Mutating a minibinder against flagellar protein FlbD

The target is flagellar protein FlbD from Microbacteriaceae: MISVTRLNGQRFAVNQDLIEQVREIPDTTLVLVDGTTYNITETYDQVSDLIDLAHARVLAAAYNLRAGTAEVIHTETTVAPGAPIRKGGLL

The starting binder is: HHEHEEEEEDEPAVRIAAIIAIINELIDEISDMISTLIKLMREAAKTDDEDDARRIRRKIRRIMRKIIKKIPLLILLIRLLIAAAAAASQ

Structure prediction before any mutation:
């Protein structure tokens, strides 16, 4: 759910995964998959950021739980990621 | 000027409560998407226009794919929460 603001200043929640279209004419209009529309005060870019943050919250929650038990990651041993065998190039 | 002093403590109880809130919100989102699917399925069954019916069925498939992607995330969050709660009680 993302929290947005009606033109009259009332805040409400909308399911970001049901938003089909975000239009600016000239106010931002959310068009939902069922044809419902909302005119809001947030800009297109603000809505885009809200949607991205809504999707990222799940991943951030997972990281927070793992961070309680995870150590600092530094064990990445970098060897040349190329193929270990080169036959075609006469090696 | 800004003062970004946030005494955010690493309290396990606060972190766990925030994740429960995210799980509950995800459940609410999935429930809302299912209600919308049922509405669209009824609309597709009522329409006589084949182009409109095809368009509605395309919307149904897109929402179904989004639900399918959310379910593994929900399961992962529930498993991580159960593990964290068990560790906190030890």
């Amino acid at each position: 759910m993302i929290s947005v603001t009606r033109l009259n200043g009332q805040r409400f929640a909308v399911n970001q995964d049901l938003i089909e279209q975000v239009r600016e004419i000239p106010d931002t209009t959310l068009v939902l998959v069922d044809g419902t529309t909302y005119n809001i005060t947030e800009t297109y870019d603000q809505v885009s950021d809200l949607i991205d943050l809504a999707h990222a919250r799940v991943l951030a929650a997972a990281y927070n739980l793992r961070a309680g038990t995870a150590e600092v990651i530094h064990t990445e041993t970098t060897v040349a990621p190329g193929a270990p065998i080169r036959k075609g190039g006469l090696l | 000027h800004h003062e970004h002093e946030e005494e955010e403590e690493d309290e396990p109880a606060v972190r766990i409560a925030a994740i429960i809130a995210i799980i509950n919100e995800l459940i609410d989102e999935i429930s809302d998407m299912i209600s919308t699917l049922i509405k669209l399925m009824r609309e597709a069954a009522k329409t006589d226009d084949e182009d409109d019916a095809r368009r509605i069925r395309r919307k149904i498939r897109r929402i179904m794919r989004k639900i399918i992607k959310k379910i593994p995330l929900l399961i992962l969050l529930i498993r991580l929460l159960i593990a964290a709660a068990a560790a906190a009680s030890q």

Every structure and outcome here comes from computational prediction, not from an experiment.

Q: Is M33Q predicted to make the binder bind FlbD better?

A: No, predicted binding drops, so the starting design remains the running best. Met33, in the binder's first helix, packs against the target's Asp17 and Leu18. With glutamine the binder finds no reliable pose, suggesting that this spot prefers a nonpolar side chain.

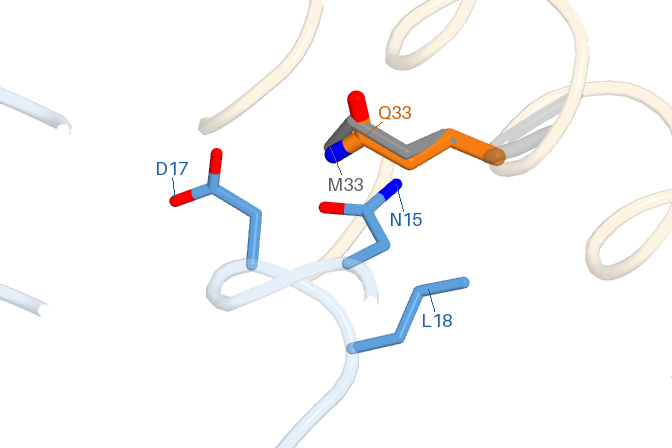
M33Q overlaid on the earlier pose near target Asn15, Asp17 and Leu18, with the old side chain gray, the new one orange and target residues blue. Here and below, any dashes link polar atoms that lie close in one sampled model; the text goes by what most predictions agree on, which may be fewer bonds.

Q: Would the R15H variant be preferred over the running best?

A: No, their predicted binding is about equal, and the mutation is not kept. Arg15 in the first helix only grazes the target's Asn64, Leu65 and Gly68, and histidine makes no lasting contact. There was probably little to lose.

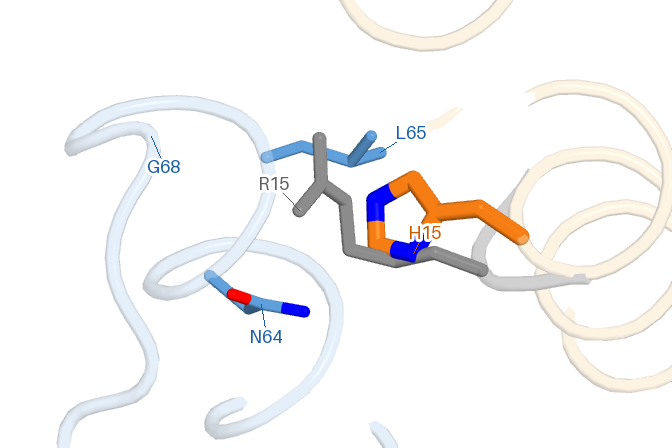
R15H beside target Asn64, Leu65 and Gly68.

Q: Is R15L/T36V a poorer binder than the running best?

A: Yes, it is predicted to be poorer. The binder's Leu15 has no stable contact, while Val36 rests on the target's Leu18 just as threonine did. The binder's Ile22 loses target Arg57, but neither mutation can be singled out.

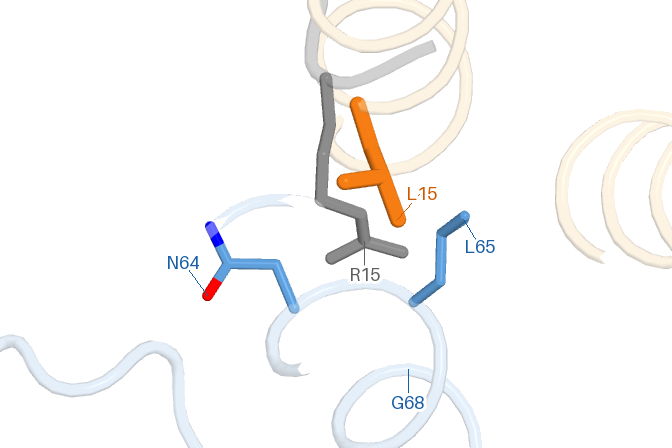
R15L beside target Asn64, Leu65 and Gly68.

Q: Does P12L/R15H/L73E improve binding?

A: Yes, predicted binding rises, and this becomes the running best. The pose shifts: Leu12 brushes the target's Leu65, which proline did not, and His15 packs on target Asn64. In the second helix, Glu73 keeps leucine's contact with target Val58. Removing a proline may steady the first helix, though the credit cannot be divided.

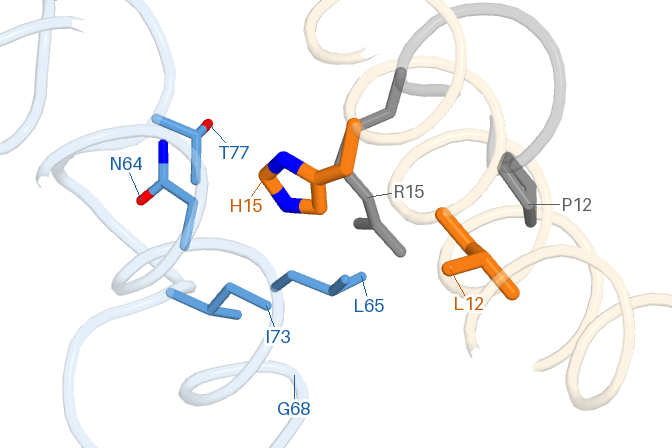
R15H and P12L with target Asn64, Leu65, Gly68, Ile73 and Thr77.

Q: Would I19Y/L77M/A84Q be preferred over the running best?

A: No, the running best is predicted to bind far better. Tyr19 turns a light touch on the target's Ala61 into packing and a backbone hydrogen bond, and Met77 stays on target Val58. But Gln84 only skims target Leu65, where alanine packed. The pose moves, and the binder's Ile22, Met33 and Ile63 each lose a contact, perhaps because the added bulk fits badly.

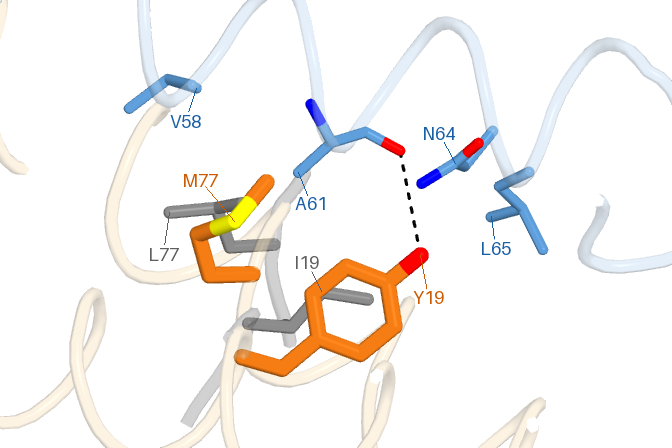
L77M and I19Y with target Val58, Ala61, Asn64 and Leu65.

Q: Is D28N/E29K a poorer binder than the running best?

A: Yes, far poorer in the model, with no dependable pose. In the first helix, Asp28 hardly reaches the target's Met1, but Glu29 packs on target Met1 and Asn15 and hydrogen-bonds to both and to Gln16. Lysine may fit that site badly, even with the target's acidic Asp17 nearby.

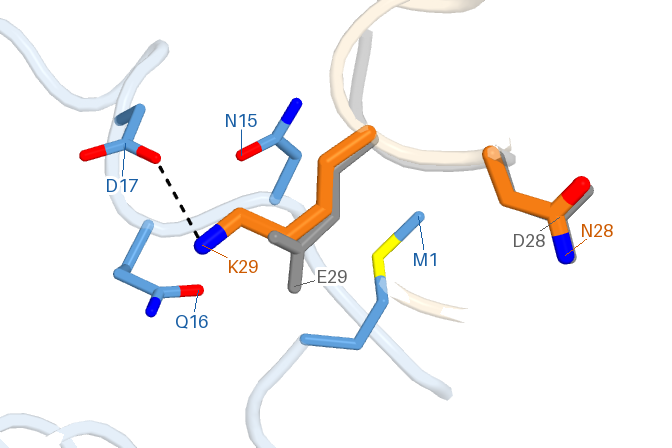
E29K and D28N with target Met1, Asn15, Gln16 and Asp17.

Q: Does L12F/L80I improve binding?

A: No, predicted binding falls sharply and the pose becomes uncertain. The binder's Leu12 just touches the target's Leu65, while Leu80 packs on target Ala62 and Leu65. Both replacements are hydrophobic, so shape is the likelier problem, whether the ring or isoleucine's branch near the backbone.

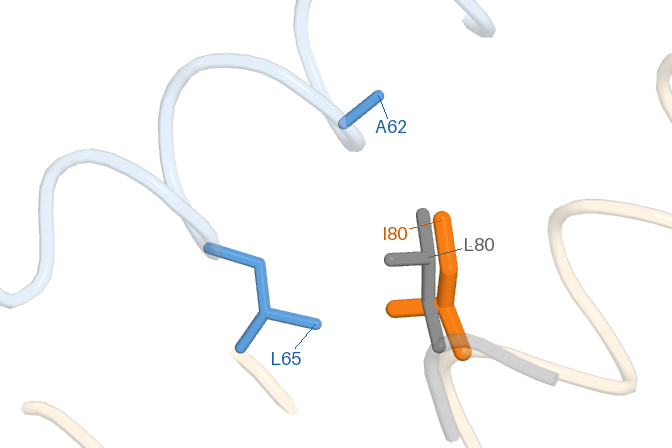
L80I overlaid on the earlier pose near target Ala62 and Leu65.

Q: Would I63E be preferred over the running best?

A: No, it is predicted to bind far worse, with no convincing pose. Ile63 in the second helix lies against the target's Leu18 and Val33. Glutamate would put a charge on this greasy patch, close to several acidic target residues, which plausibly explains the loss.

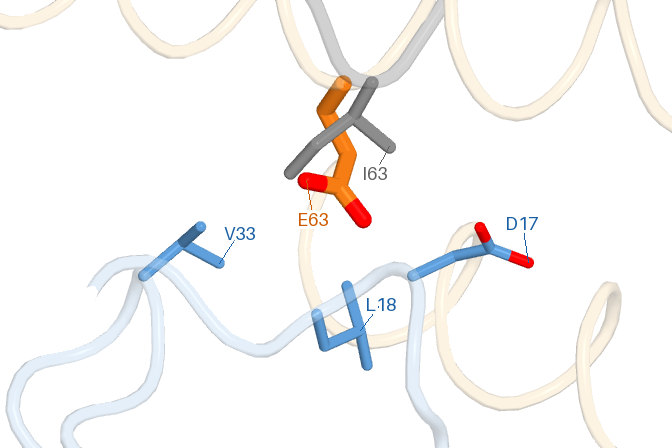
I63E overlaid on the earlier pose near target Asp17, Leu18 and Val33.

Q: Is E11K/K70H/E73M a poorer binder than the running best?

A: Yes, it is predicted to be poorer. Binder position 11 makes no lasting contact either way, and Met73 extends glutamate's packing on the target's Val58 to Leu59 and Ala62. However, His70 trades lysine's salt bridge to target Asp17 for a hydrogen bond, and the binder's Met33 loses Asp17 as the pose shifts. Those losses may outweigh the extra packing.

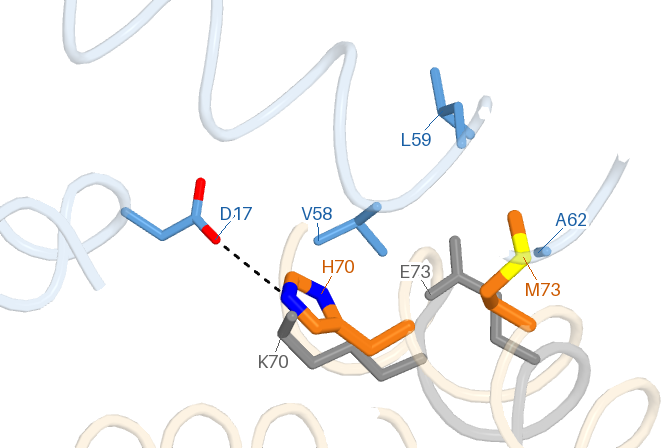
K70H and E73M with target Asp17, Val58, Leu59 and Ala62, the old binder overlaid on the new pose.

Q: Does L12M/K59Y/E73I improve binding?

A: No, predicted binding drops. In the second helix, Lys59 forms a salt bridge with the target's Glu20 and a hydrogen bond to its Val33 backbone, whereas tyrosine merely packs on both. Met12 loses a faint touch on target Leu65, and Ile73 stays on target Val58. The missing polar bonds are a plausible cause.

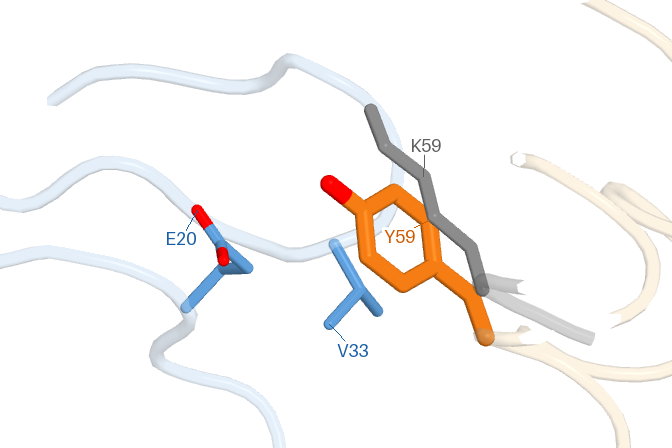
K59Y with target Glu20 and Val33.

Q: Would E11K/E25Q/K39V be preferred over the running best?

A: No, predicted binding is far worse, and no clear pose emerges. The binder's Glu11 has no steady partner, but Glu25 pairs with the target's Arg57 and Lys39 with its Asp34. Removing both salt bridges probably leaves the first helix poorly anchored.

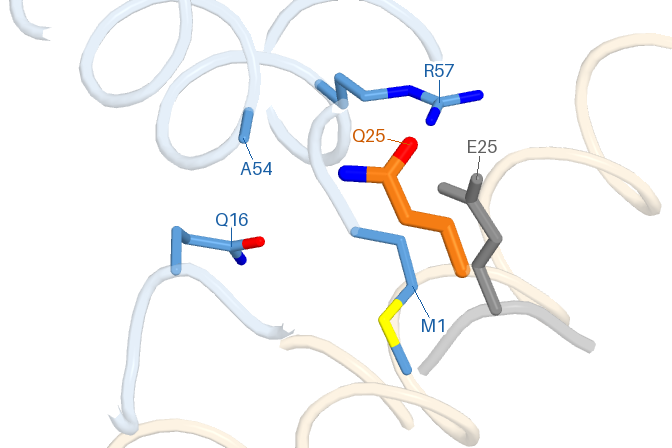
E25Q overlaid on the earlier pose near target Met1, Gln16, Ala54 and Arg57.

Q: Is E25Q/K70G a poorer binder than the running best?

A: Yes, the model makes it poorer. Gln25 gives up packing on the target's Met1 and only brushes its Arg57, while Gly70 abandons target Asp17. Again two salt bridges go together, and glycine may also loosen the second helix.

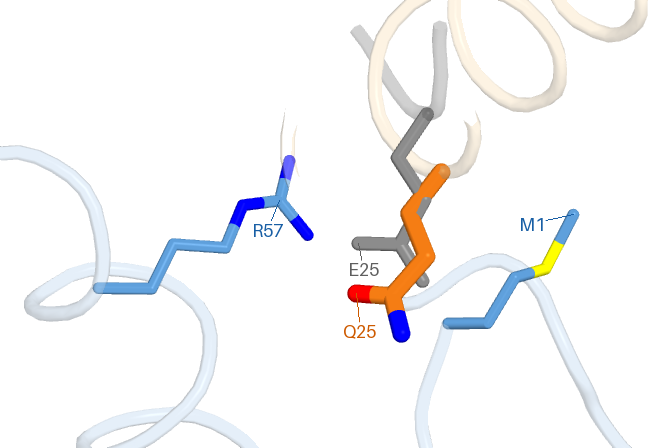
E25Q with target Met1 and Arg57.

Q: Does K66E/L77I improve binding?

A: No, predicted binding falls steeply, leaving no trustworthy pose. In the second helix, Lys66 packs on the target's Asp17 and hydrogen-bonds to its backbone, and Leu77 packs on target Val58. Glutamate could be repelled by Asp17, although isoleucine's shape may contribute.

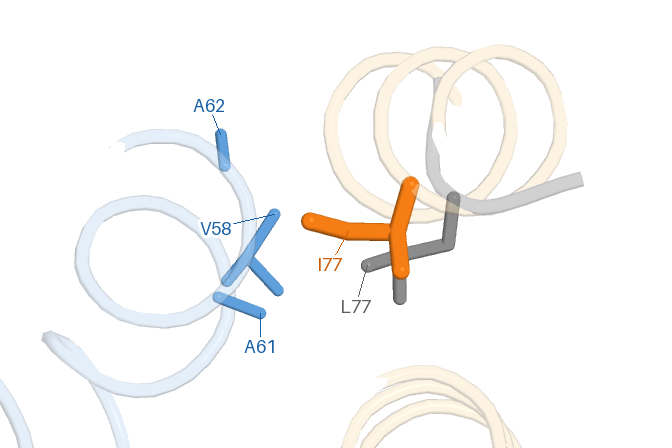
L77I overlaid on the earlier pose near target Val58, Ala61 and Ala62.

Q: Would E5L/D32Q be preferred over the running best?

A: Yes, it is predicted to bind far better and becomes the running best. The contacts do not explain this. Position 5 in the first helix has no steady partner before or after, and Gln32 grazes the target's Met1, Asn15 and Leu18 just as aspartate did. Shedding two negative charges may suit a target with many acidic residues.

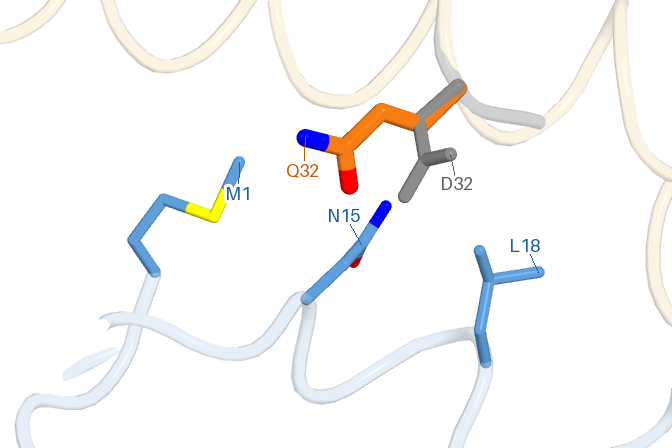
D32Q with target Met1, Asn15 and Leu18.

Q: Is E29M a poorer binder than the running best?

A: No, it is predicted to be better and is carried forward. Methionine keeps the packing on the target's Met1 and Asn15 and the backbone hydrogen bond to Asn15. It gives up hydrogen bonds to Met1 and Gln16 and a salt bridge to target Arg57, but also removes a negative charge beside Asp17. With lysine's earlier result, this suggests that the site suits an uncharged side chain. The binder's Leu5 also now reaches target Glu76.

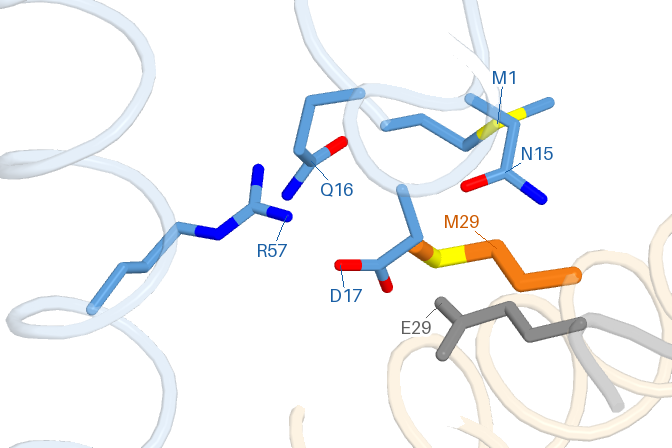
E29M with target Met1, Asn15, Gln16, Asp17 and Arg57.

Q: Does R62Y improve binding?

A: No, predicted binding stays about the same, so arginine remains. This second-helix position exchanges a salt bridge with the target's Glu20 for a hydrogen bond to its Ile19 backbone, while the binder's Lys66 loses its bond to target Asp17. The changes seem to cancel.

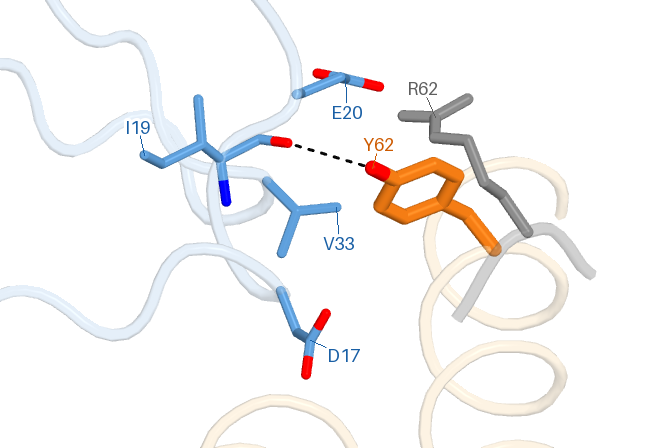
R62Y with target Asp17, Ile19, Glu20 and Val33.

Q: Would E25Q/L40D be preferred over the running best?

A: No, it is predicted to bind far worse and has no reliable pose. The binder's Glu25 had been hydrogen-bonding to the target's Met1 and pairing with its Arg57. Leu40 only skims target Val33, but aspartate there could destabilize the first helix. Either mutation might be responsible.

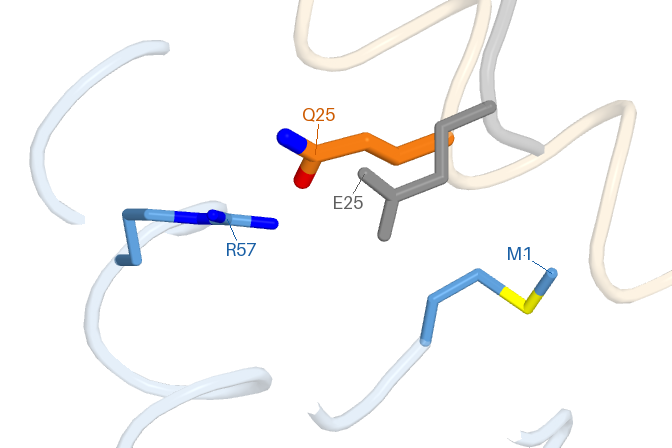
E25Q overlaid on the earlier pose near target Met1 and Arg57.

Q: Is M33Q/L80H/A84R a poorer binder than the running best?

A: Yes, far poorer by prediction. Gln33 retains its contacts with the target's Asp17 and Leu18, but the pose shifts. His80 leaves target Ala62 and Arg66 for Asn64, and Arg84 loses target Leu65 and only brushes Asn64. Polar replacements seem ill suited to these packing sites.

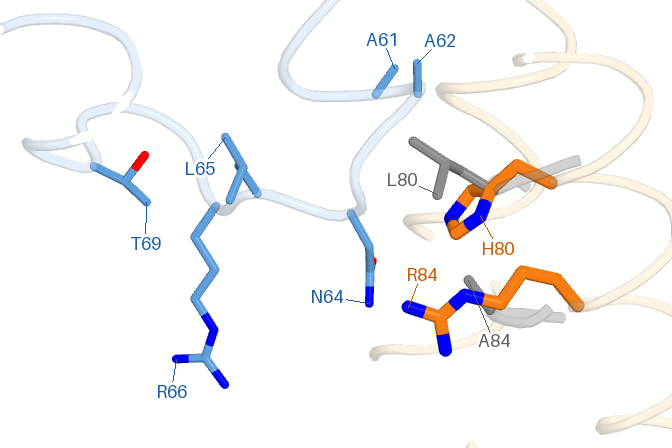
L80H and A84R with target Ala61, Ala62, Asn64, Leu65, Arg66 and Thr69.

Q: Does T36V/R62W improve binding?

A: Yes, predicted binding rises, and both mutations are kept. Val36 holds threonine's contact with the target's Leu18. Trp62 replaces the salt bridge to target Glu20 with packing across Leu18, Ile19, Glu20 and Val33, while the binder's Ile63 and Lys66 lose contacts. The broad ring plausibly covers this patch better, though tryptophan was never tried alone.

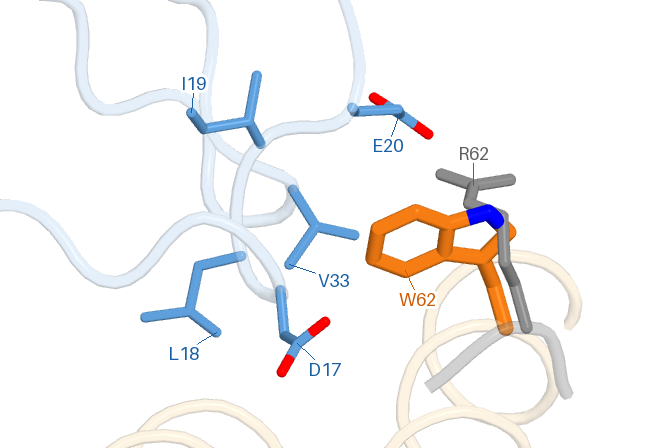
R62W with target Asp17, Leu18, Ile19, Glu20 and Val33.

That variant is the best overall. It carries E5L/P12L/R15H/E29M/D32Q/T36V/R62W/L73E, has a confidently modelled interface and is predicted to bind far better than the start: HHEHLEEEEDELAVHIAAIIAIINELIDMISQMISVLIKLMREAAKTDDEDDARRIRRKIRWIMRKIIKKIPELILLIRLLIAAAAAASQ

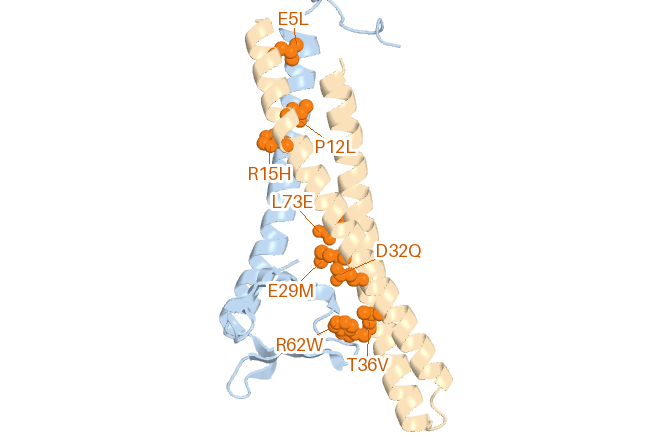
The final complex, with the target pale blue, the binder pale orange and side chains that differ from the start as orange spheres.

Against FlbD, the predictions favor nonpolar cover for the target's Met1, Leu18 and Val33, supplied by the binder's Met29, Met33, Val36 and Trp62, with Ile63 kept hydrophobic. Along the target helix from Val58 to Leu65, they favor aliphatic side chains: binder Ile19, Ile22, Leu77, Leu80 and a small Ala84.

Around that packing, they favor binder lysines at 39, 59 and 70, facing the target's Asp34, Glu20 and Asp17, and glutamate at 25 beside its Met1, although these were only changed in combination. They disfavor glutamine at binder position 33, glutamate at 63 and probably at 66, and bulky polar residues at 80 and 84. They also lean toward uncharged residues over acids at 5, 29 and 32.